Designing a nanobody against a Flavobacterium lipocalin family protein

The target is a lipocalin family protein from Flavobacterium: MKKITLYLSALILLSFTIQQFSETNLIGKWKIIKIKNNVGSEIGASAFYGQTFTYKNDHTIVHFNPENSLYKEQTGKWELVENIIYHYDDEQEKNQFGKIIKLNHTEFVVEQTKDKIVTTIFYKRIK

The starting nanobody, numbered sequentially along its chain, is: QVQLQESGGGLVQAGGSLRLSCAASGNTFGIIGMGWYRQAPGKEREFVAAIGFGGNTNYADSVKGRFTISRDNAKNTVYLQMNSLKPEDTAVYYCASANLQYWGQGTQVTVSS

Predicted starting complex, target first:
């Protein structure tokens, strides 16, 4: 009994550790508060006013952009594998969106790397 | 996929003006804003200007007062009006999404002394 309980607890903790950035914390509506990169740019929240990103539990993601008159709302799909978020387009091409640096109920930080350029996106939960 | 296409580069005399355009086409999912970056020969790529789709702008100190970024929402196009050009502005100018995930191929701007 005691040893079996310890093994089950260890398996649960190991499983939770592998998924420490769980989908429960990602699901919700987010706004960008800052984007930084290693080529000398920092862009604050006011540049992204009104835009939101919603991760839904059916694994759809919605980008709402009130300033885009042609594509005000666009949808895609998402997956979370360990600390990596993937986004899918309509052609089902799997695209790595980025590596999660921080994810809790109120904060979401993603790092993206392309051609030696490192970009960090900071989100805050709206709901 | 998003495609970004620059146009409007060329050769201009010091003190002159150029207007660059960047048109975005395709699936614009996740595009939150657009910006301009430049790279002179032998130098690192540097930030020039950005505009969020919320309308706010940001400029590098070296171009403030001379360059103006703007956008046309109906055309999904961002513009860079470059006035009072200097030989130091000579570079390849790149359009990029604000998160730097999508880049154009670049357009050459050459400012002769």
């Amino acid at each position: 009994m005691k040893k079996i309980t310890l093994y089950l607890s260890a398996l649960i903790l190991l499983s939770f550790t592998i998924q420490q950035f769980s989908e429960t914390n990602l699901i919700g509506k987010w706004k960008i508060i800052k984007i930084k990169n290693n080529v000398g740019s920092e862009i604050g929240a006011s540049a992204f006013y009104g835009q939101t990103f919603t991760y839904k539990n059916d694994h759809t993601i919605v980008h709402f952009n009130p300033e885009n008159s042609l594509y005000k709302e666009q949808t895609g799909k998402w997956e979370l594998v360990e600390n990596i978020i993937y986004h899918y387009d309509d052609e089902q091409e799997k695209n790595q969106f980025g590596k999660i640096i921080k994810l809790n109920h109120t904060e979401f930080v993603v790092e993206q790397t392309k051609d030696k350029i490192v970009t960090t996106i900071f989100y805050k939960r709206i709901k | 996929q998003v495609q970004l296409q620059e146009s409007g580069g060329g050769l201009v005399q010091a003190g002159g003006s150029l207007r660059l355009s960047c048109a975005a086409s395709g699936n614009t999912f996740g595009i939150i804003g657009m910006g301009w970056y430049r790279q002179a020969p032998g130098k690192e790529r540097e930030f020039v200007a950005a505009i969020g789709f919320g309308g706010n702008t940001n400029y590098a100190d070296s171009v403030k007062g001379r360059f103006t970024i703007s956008r046309d929402n109906a055309k999904n196009t961002v513009y860079l009006q470059m006035n009072s050009l200097k030989p130091e502005d000579t570079a390849v100018y790149y359009c990029a999404s604000a998160n730097l995930q999508y880049w154009g191929q670049g357009t050459q701007v050459t400012v002769s002394s």

All structures and outcomes here are predictions from a structural model, and none has been measured.

Trial 1 changes the binder's isoleucine 32 to leucine and asparagine 58 to glutamate. In CDR1, the isoleucine packs against the target's Ile32, Ile35, Phe48, Gln51 and Phe53; in CDR2, the asparagine hydrogen-bonds to the target's Glu42 backbone. Predicted affinity is essentially unchanged, so the starting design remains the parent sequence. Leucine keeps much of the hydrophobic packing, and glutamate bonds to the target's Gly44 backbone instead, plausibly an even exchange.

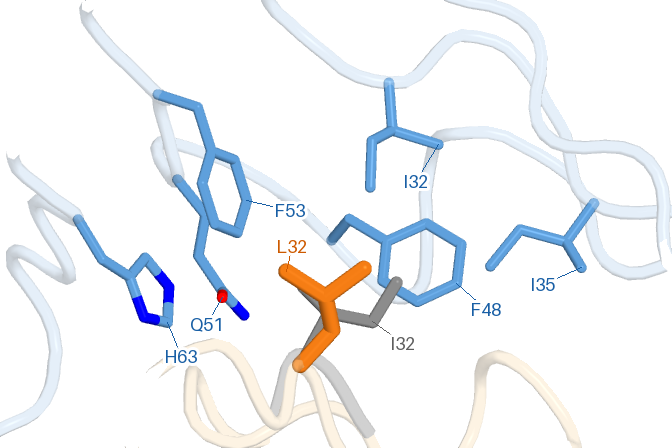
Isoleucine 32 to leucine near the target's Ile32, Phe48 and Phe53, with the old side chain gray, the new one orange and target residues blue. In every panel, a dashed line is a polar contact in that particular model; the text goes by what most predictions agree on, which may be fewer bonds.

Trial 2 changes glycine 52 to valine and glycine 54 to proline, both in CDR2. Gly52 grazes the target's Ala47, and Gly54 shares a backbone hydrogen bond with it. The predicted effect is negative, and the edits are dropped. The model cannot place this variant reliably, but proline lacks an amide hydrogen and either replacement could strain the loop.

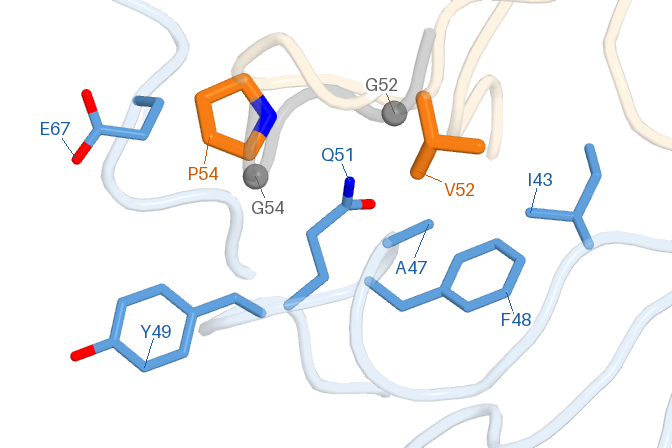
Glycine 52 to valine and glycine 54 to proline near the target's Ala47 and Phe48.

Trial 3 changes asparagine 56 to glycine and asparagine 58 to aspartate. These CDR2 residues hydrogen-bond to the target's Ser46 and Glu42, respectively. The modelled interface improves, and this becomes the parent sequence. Gly56 bonds to the target's Ser46 backbone to backbone, while Asp58 only brushes its Glu42 and Ile43. Glycine may let the loop settle more comfortably, though the edits are not tested separately.

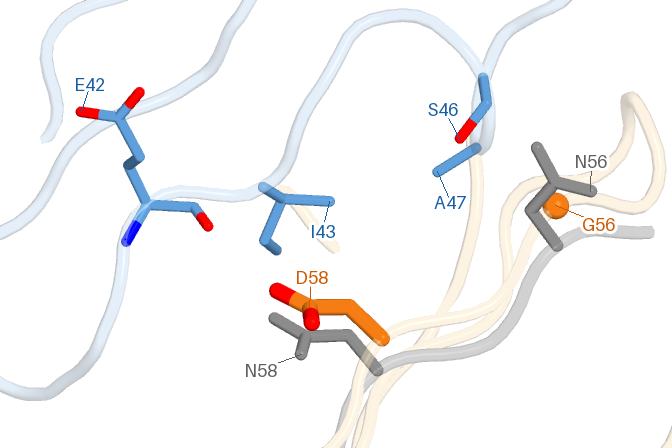
Asparagine 56 to glycine and asparagine 58 to aspartate near the target's Glu42 and Ser46.

Trial 4 changes isoleucine 31 to leucine in CDR1 and alanine 50 to valine in CDR2. Ile31 lightly touches the target's Gln51, His63 and Asn65, and Ala50 rests on its Ile43. The variant is predicted to bind more tightly and becomes the parent sequence. Both positions keep their partners, and the binder's Phe29 gains packing on the target's His87. Valine may cover the hydrophobic Ile43 better, but either edit could be responsible.

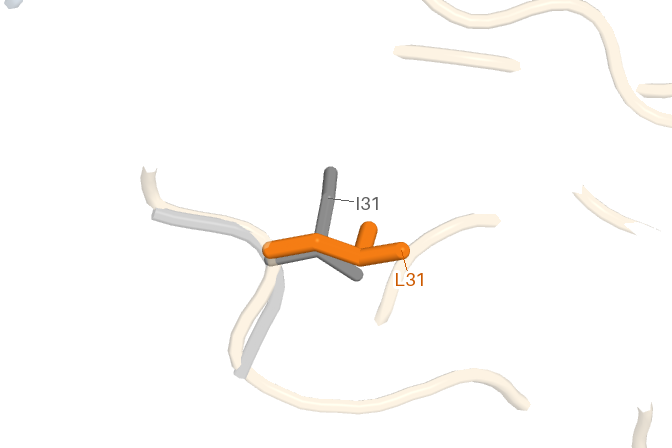
Isoleucine 31 to leucine, with no target residue close enough to draw.

Trial 5 changes leucine 31 to valine, isoleucine 51 to arginine and glycine 52 to threonine. Leu31 and Ile51 hardly touch the target, while Gly52 now has a backbone hydrogen bond with the target's Ala47. Predicted affinity decreases sharply, and the parent sequence stays. Arg51 forms a salt bridge with the target's Glu67, and Thr52 packs on its Ala47 and Phe48. These gains do not explain the decline; crowding at 52 is one possibility.

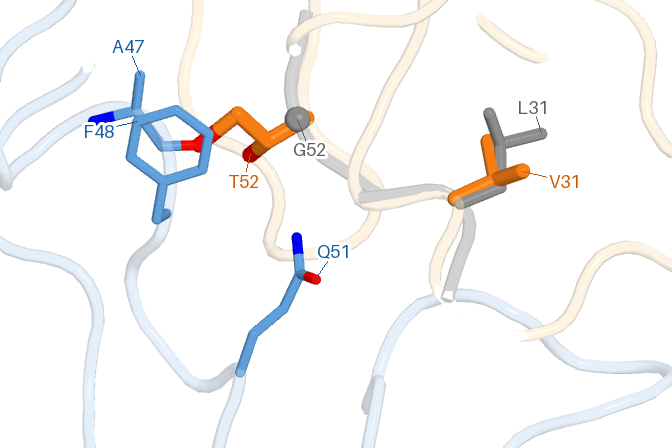
Glycine 52 to threonine and leucine 31 to valine near the target's Ala47, Phe48 and Gln51.

Trial 6 changes glycine 30 to arginine, glycine 54 to tyrosine and asparagine 99 to proline. Gly30 skims the target's His63 and Gln74, and Gly54 its Tyr49, Gln51, Asn65 and Glu67. Asn99, in CDR3, hydrogen-bonds to the target's Gln112 and Thr119. The edits are expected to hurt greatly and are discarded. No dependable pose emerges, perhaps because bulky residues crowd the glycine sites or proline disrupts CDR3's bonding.

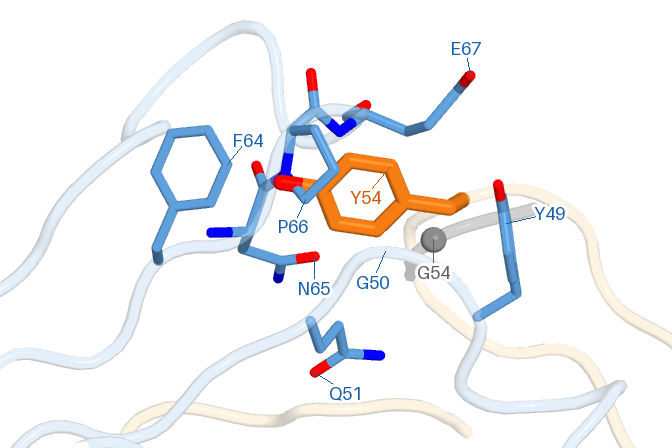
Glycine 54 to tyrosine, laid onto the parent pose near the target's Tyr49, Asn65 and Glu67.

Trial 7 changes phenylalanine 29 to glutamine, glycine 30 to histidine and glycine 52 to tryptophan. Phe29 lies against the target's Ile61, Gln74, Thr75, Gly76 and His87, Gly30 is near its His63, and Gly52 bonds to its Ala47. The modelled interface deteriorates severely, so nothing is kept. The pose is uncertain, and lost aromatic packing or added bulk could each be the cause.

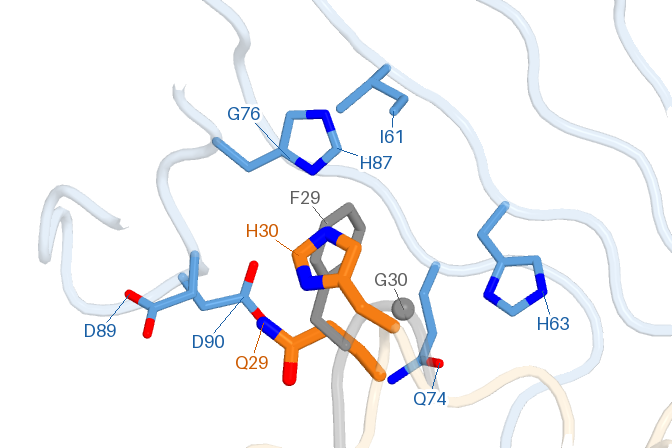
Phenylalanine 29 to glutamine and glycine 30 to histidine, laid onto the parent pose near the target's His63, Gln74 and His87.

Trial 8 changes phenylalanine 29 to serine and glycine 52 to aspartate, at the same contacts around the target's Gln74 and Ala47. This variant is predicted to bind far more weakly and is set aside. Its placement is again unreliable. Serine cannot cover the surface a ring does, and aspartate may force a charge into a tight space.

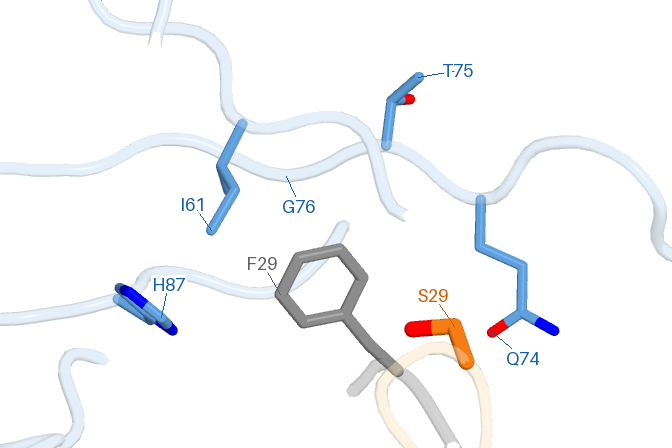
Phenylalanine 29 to serine near the target's Ile61, Gln74 and His87.

Trial 9 changes glycine 54 to glutamate and leucine 100 to glycine. Gly54 makes only glancing contacts, while Leu100 in CDR3 packs on the target's Asn37, Val39 and Ile117. The predicted effect is about neutral, and the parent sequence stands. Glu54 hydrogen-bonds along the target's backbone from Ala47 to Gly50, and Gly100 loses leucine's packing. The changes may cancel, or neither may matter much.

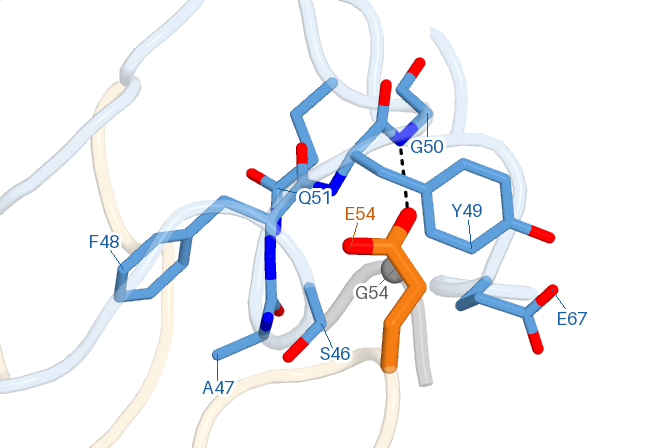
Glycine 54 to glutamate beside the target's Ala47 through Gly50.

Trial 10 changes glycine 30 to leucine and glycine 56 to glutamate. Gly30 sits lightly against the target's His63 and Gln74, and Gly56 against its Ser46 and Ala47. Predicted affinity decreases steeply, and both glycines stay. Leu30 packs on the target's Phe53, His63 and His87, and Glu56 bonds to its Ser46 and Ala47. However, the binder's Phe29 loses contact with the target's His87, suggesting that new bulk displaces existing packing.

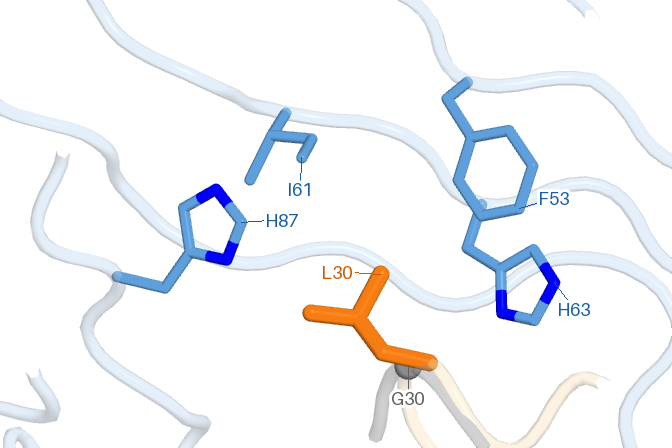
Glycine 30 to leucine near the target's Phe53, His63 and His87.

Trial 11 changes glycine 54 to serine and glycine 55 to phenylalanine. Both CDR2 glycines lie at the fringe of the target's Glu67. The pair is expected to hurt and is not retained. Ser54 bonds to the target's backbone at Ala47 and Tyr49. Phe55 packs on the target's Glu67, whose salt bridge with the binder's framework Arg71 gives way to a backbone hydrogen bond. A nonpolar ring may be a poor neighbor for that charge.

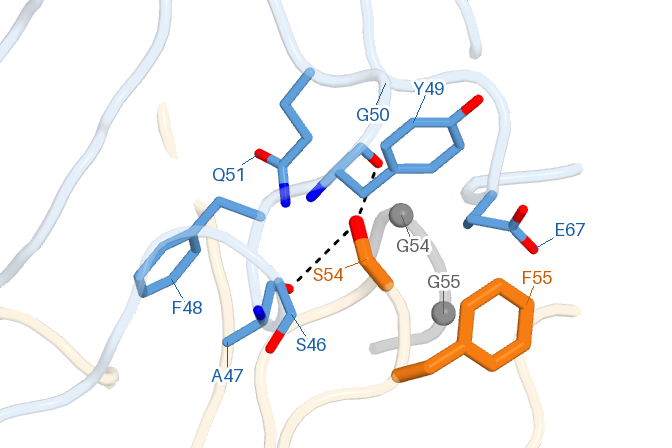
Glycine 54 to serine and glycine 55 to phenylalanine near the target's Ala47, Tyr49 and Glu67.

Trial 12 changes phenylalanine 29 to tyrosine, leucine 100 to alanine and tyrosine 102 to phenylalanine. Phe29 covers the target's surface around Gln74 and His87, Leu100 contacts its Asn37, Val39 and Ile117, and Tyr102 grazes its Lys114. Predicted affinity increases, making this the parent sequence. Tyr29 packs on the target's Gln74, Gly76 and Asp89, a polar setting that may suit its hydroxyl. Ala100 and Phe102 make little contact, but the binder's Gln101 gains hydrogen bonds to the target's Lys114 and Thr119, which could also contribute. Arg71's salt bridge is lost here too, so it appears dispensable.

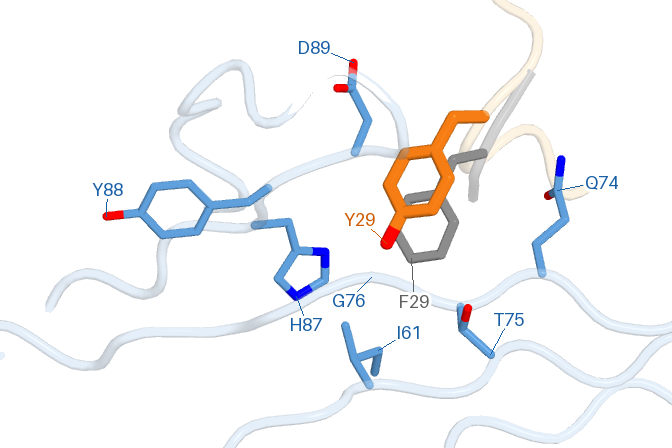
Phenylalanine 29 to tyrosine near the target's Gln74, Gly76 and Asp89.

Trial 13 changes isoleucine 32 to threonine and glycine 52 to glutamine. The isoleucine packs on the target's Ile32, Phe48 and Phe53, and the glycine bonds to its Ala47 backbone. The predicted effect is strongly negative, so neither edit survives. Thr32 loses the target's Ile32 and a backbone bond to its Gln51, while Gln52 presses on its Ile43, Ala47 and Phe48. The pose shifts, suggesting that these polar side chains fit the hydrophobic patch poorly.

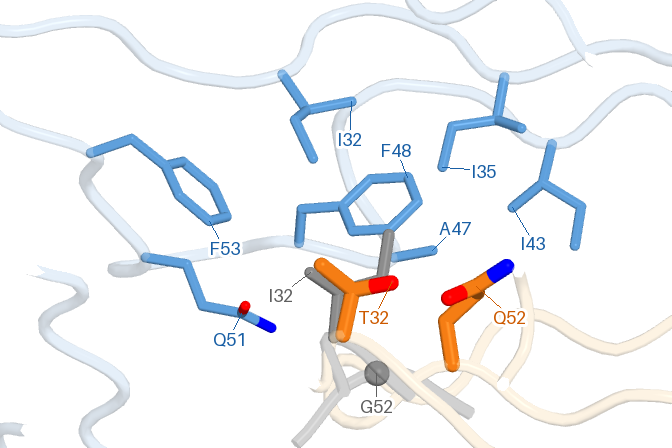
Isoleucine 32 to threonine and glycine 52 to glutamine near the target's Ala47, Phe48 and Phe53.

Trial 14 changes leucine 31 to arginine, glycine 52 to tryptophan and glutamine 101 to aspartate. Leu31 brushes the target's His63, Gly52 bonds to its Ala47, and Gln101 engages its Gln112, Lys114 and Thr119. Much weaker binding is predicted, and the variant is dropped. The model settles on no trustworthy pose. Tryptophan probably does not fit, and aspartate may be too short to replace glutamine's bonds.

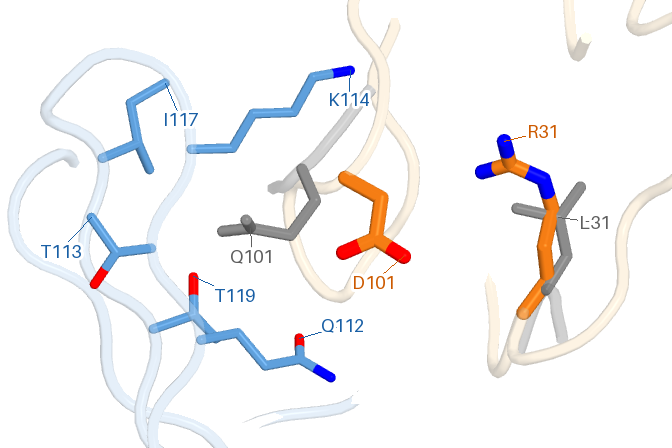
Glutamine 101 to aspartate and leucine 31 to arginine, laid onto the parent pose with the target's Gln112, Lys114 and Thr119.

Trial 15 changes glycine 54 to threonine, aspartate 58 to arginine and phenylalanine 102 to proline. Gly54 now hydrogen-bonds to the target's Asn65 and Asp58 to its Gly44 backbone, while Phe102 just reaches its Lys114. The modelled interface deteriorates markedly, and the parent sequence is kept. With the pose in doubt, branching at 54, charge reversal at 58 and a kinked CDR3 all remain possible causes.

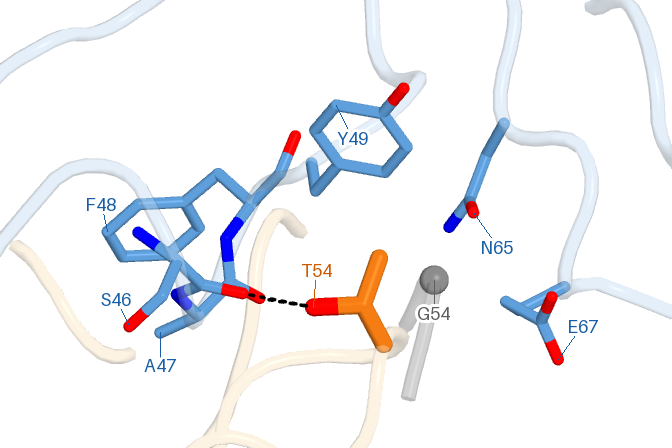
Glycine 54 to threonine near the target's Ala47, Asn65 and Glu67.

Trial 16 changes tyrosine 29 to glutamine and glycine 56 to histidine. Tyr29 rests on the target's Gln74, Gly76 and Asp89, and Gly56 skims its Ser46 and Ala47. Predicted affinity decreases, and the edits are discarded. Gln29 retains only the target's Gln74. His56 packs on the target's Ser46 and Ala47, while the binder's Gly52 loses its backbone bond there, so histidine may be nudging CDR2 away.

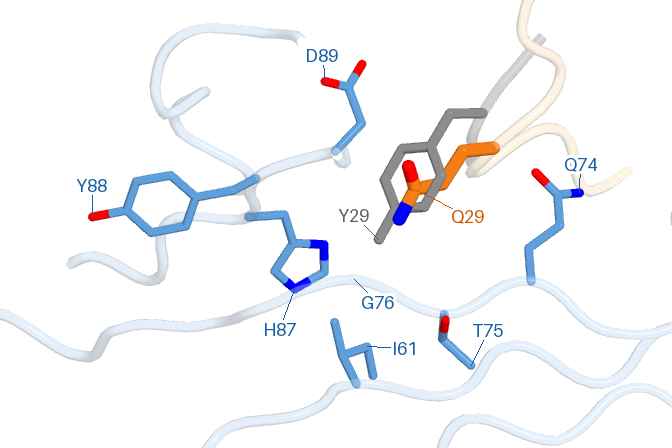
Tyrosine 29 to glutamine near the target's Gln74, Gly76 and Asp89.

The best design comes from trial 12 and carries the edits of trials 3, 4 and 12. It has a confidently modelled interface and is predicted to bind far more tightly than the starting nanobody: QVQLQESGGGLVQAGGSLRLSCAASGNTYGLIGMGWYRQAPGKEREFVAVIGFGGGTDYADSVKGRFTISRDNAKNTVYLQMNSLKPEDTAVYYCASANAQFWGQGTQVTVSS

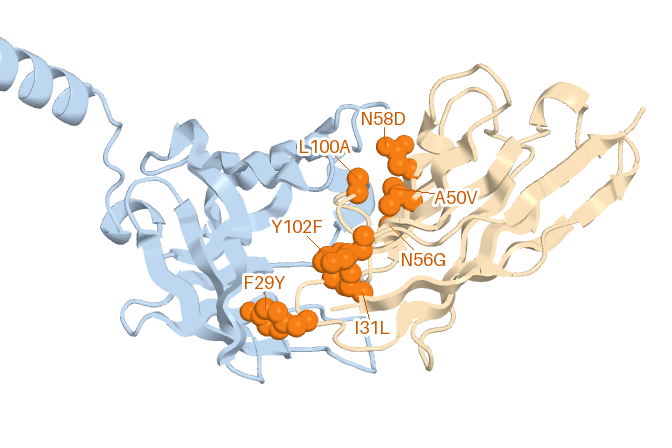
The final complex, with the target pale blue, the binder pale orange and the changed side chains as orange spheres.

Because the edits come in groups, lessons about single positions remain inferences. The predictions favor an aromatic ring at binder position 29 against the target's Gln74 and Gly76, isoleucine or leucine at 32 against its Phe48 and Phe53, and a small hydrophobic residue such as valine at 50 against its Ile43. The binder's Asp58, Asn99 and Gln101 supply hydrogen bonds to the target's Gly44, Gln112, Lys114 and Thr119, while framework Tyr37, Phe47 and Trp103 pack on its Val39, Ile43 and Ile117. Position 100 can be small.

The predictions also favor glycine at binder positions 30, 56 and especially 52, whose backbone meets the target's Ala47. Position 54 is safest as glycine, although one variant accommodates glutamate. They argue against bulk at these tight spots, polar replacements for the packing residues at 29 and 32, and prolines in CDR2 or CDR3. On this target, extra contacts often come with weaker predicted binding, and leaving the loops room seems to matter more.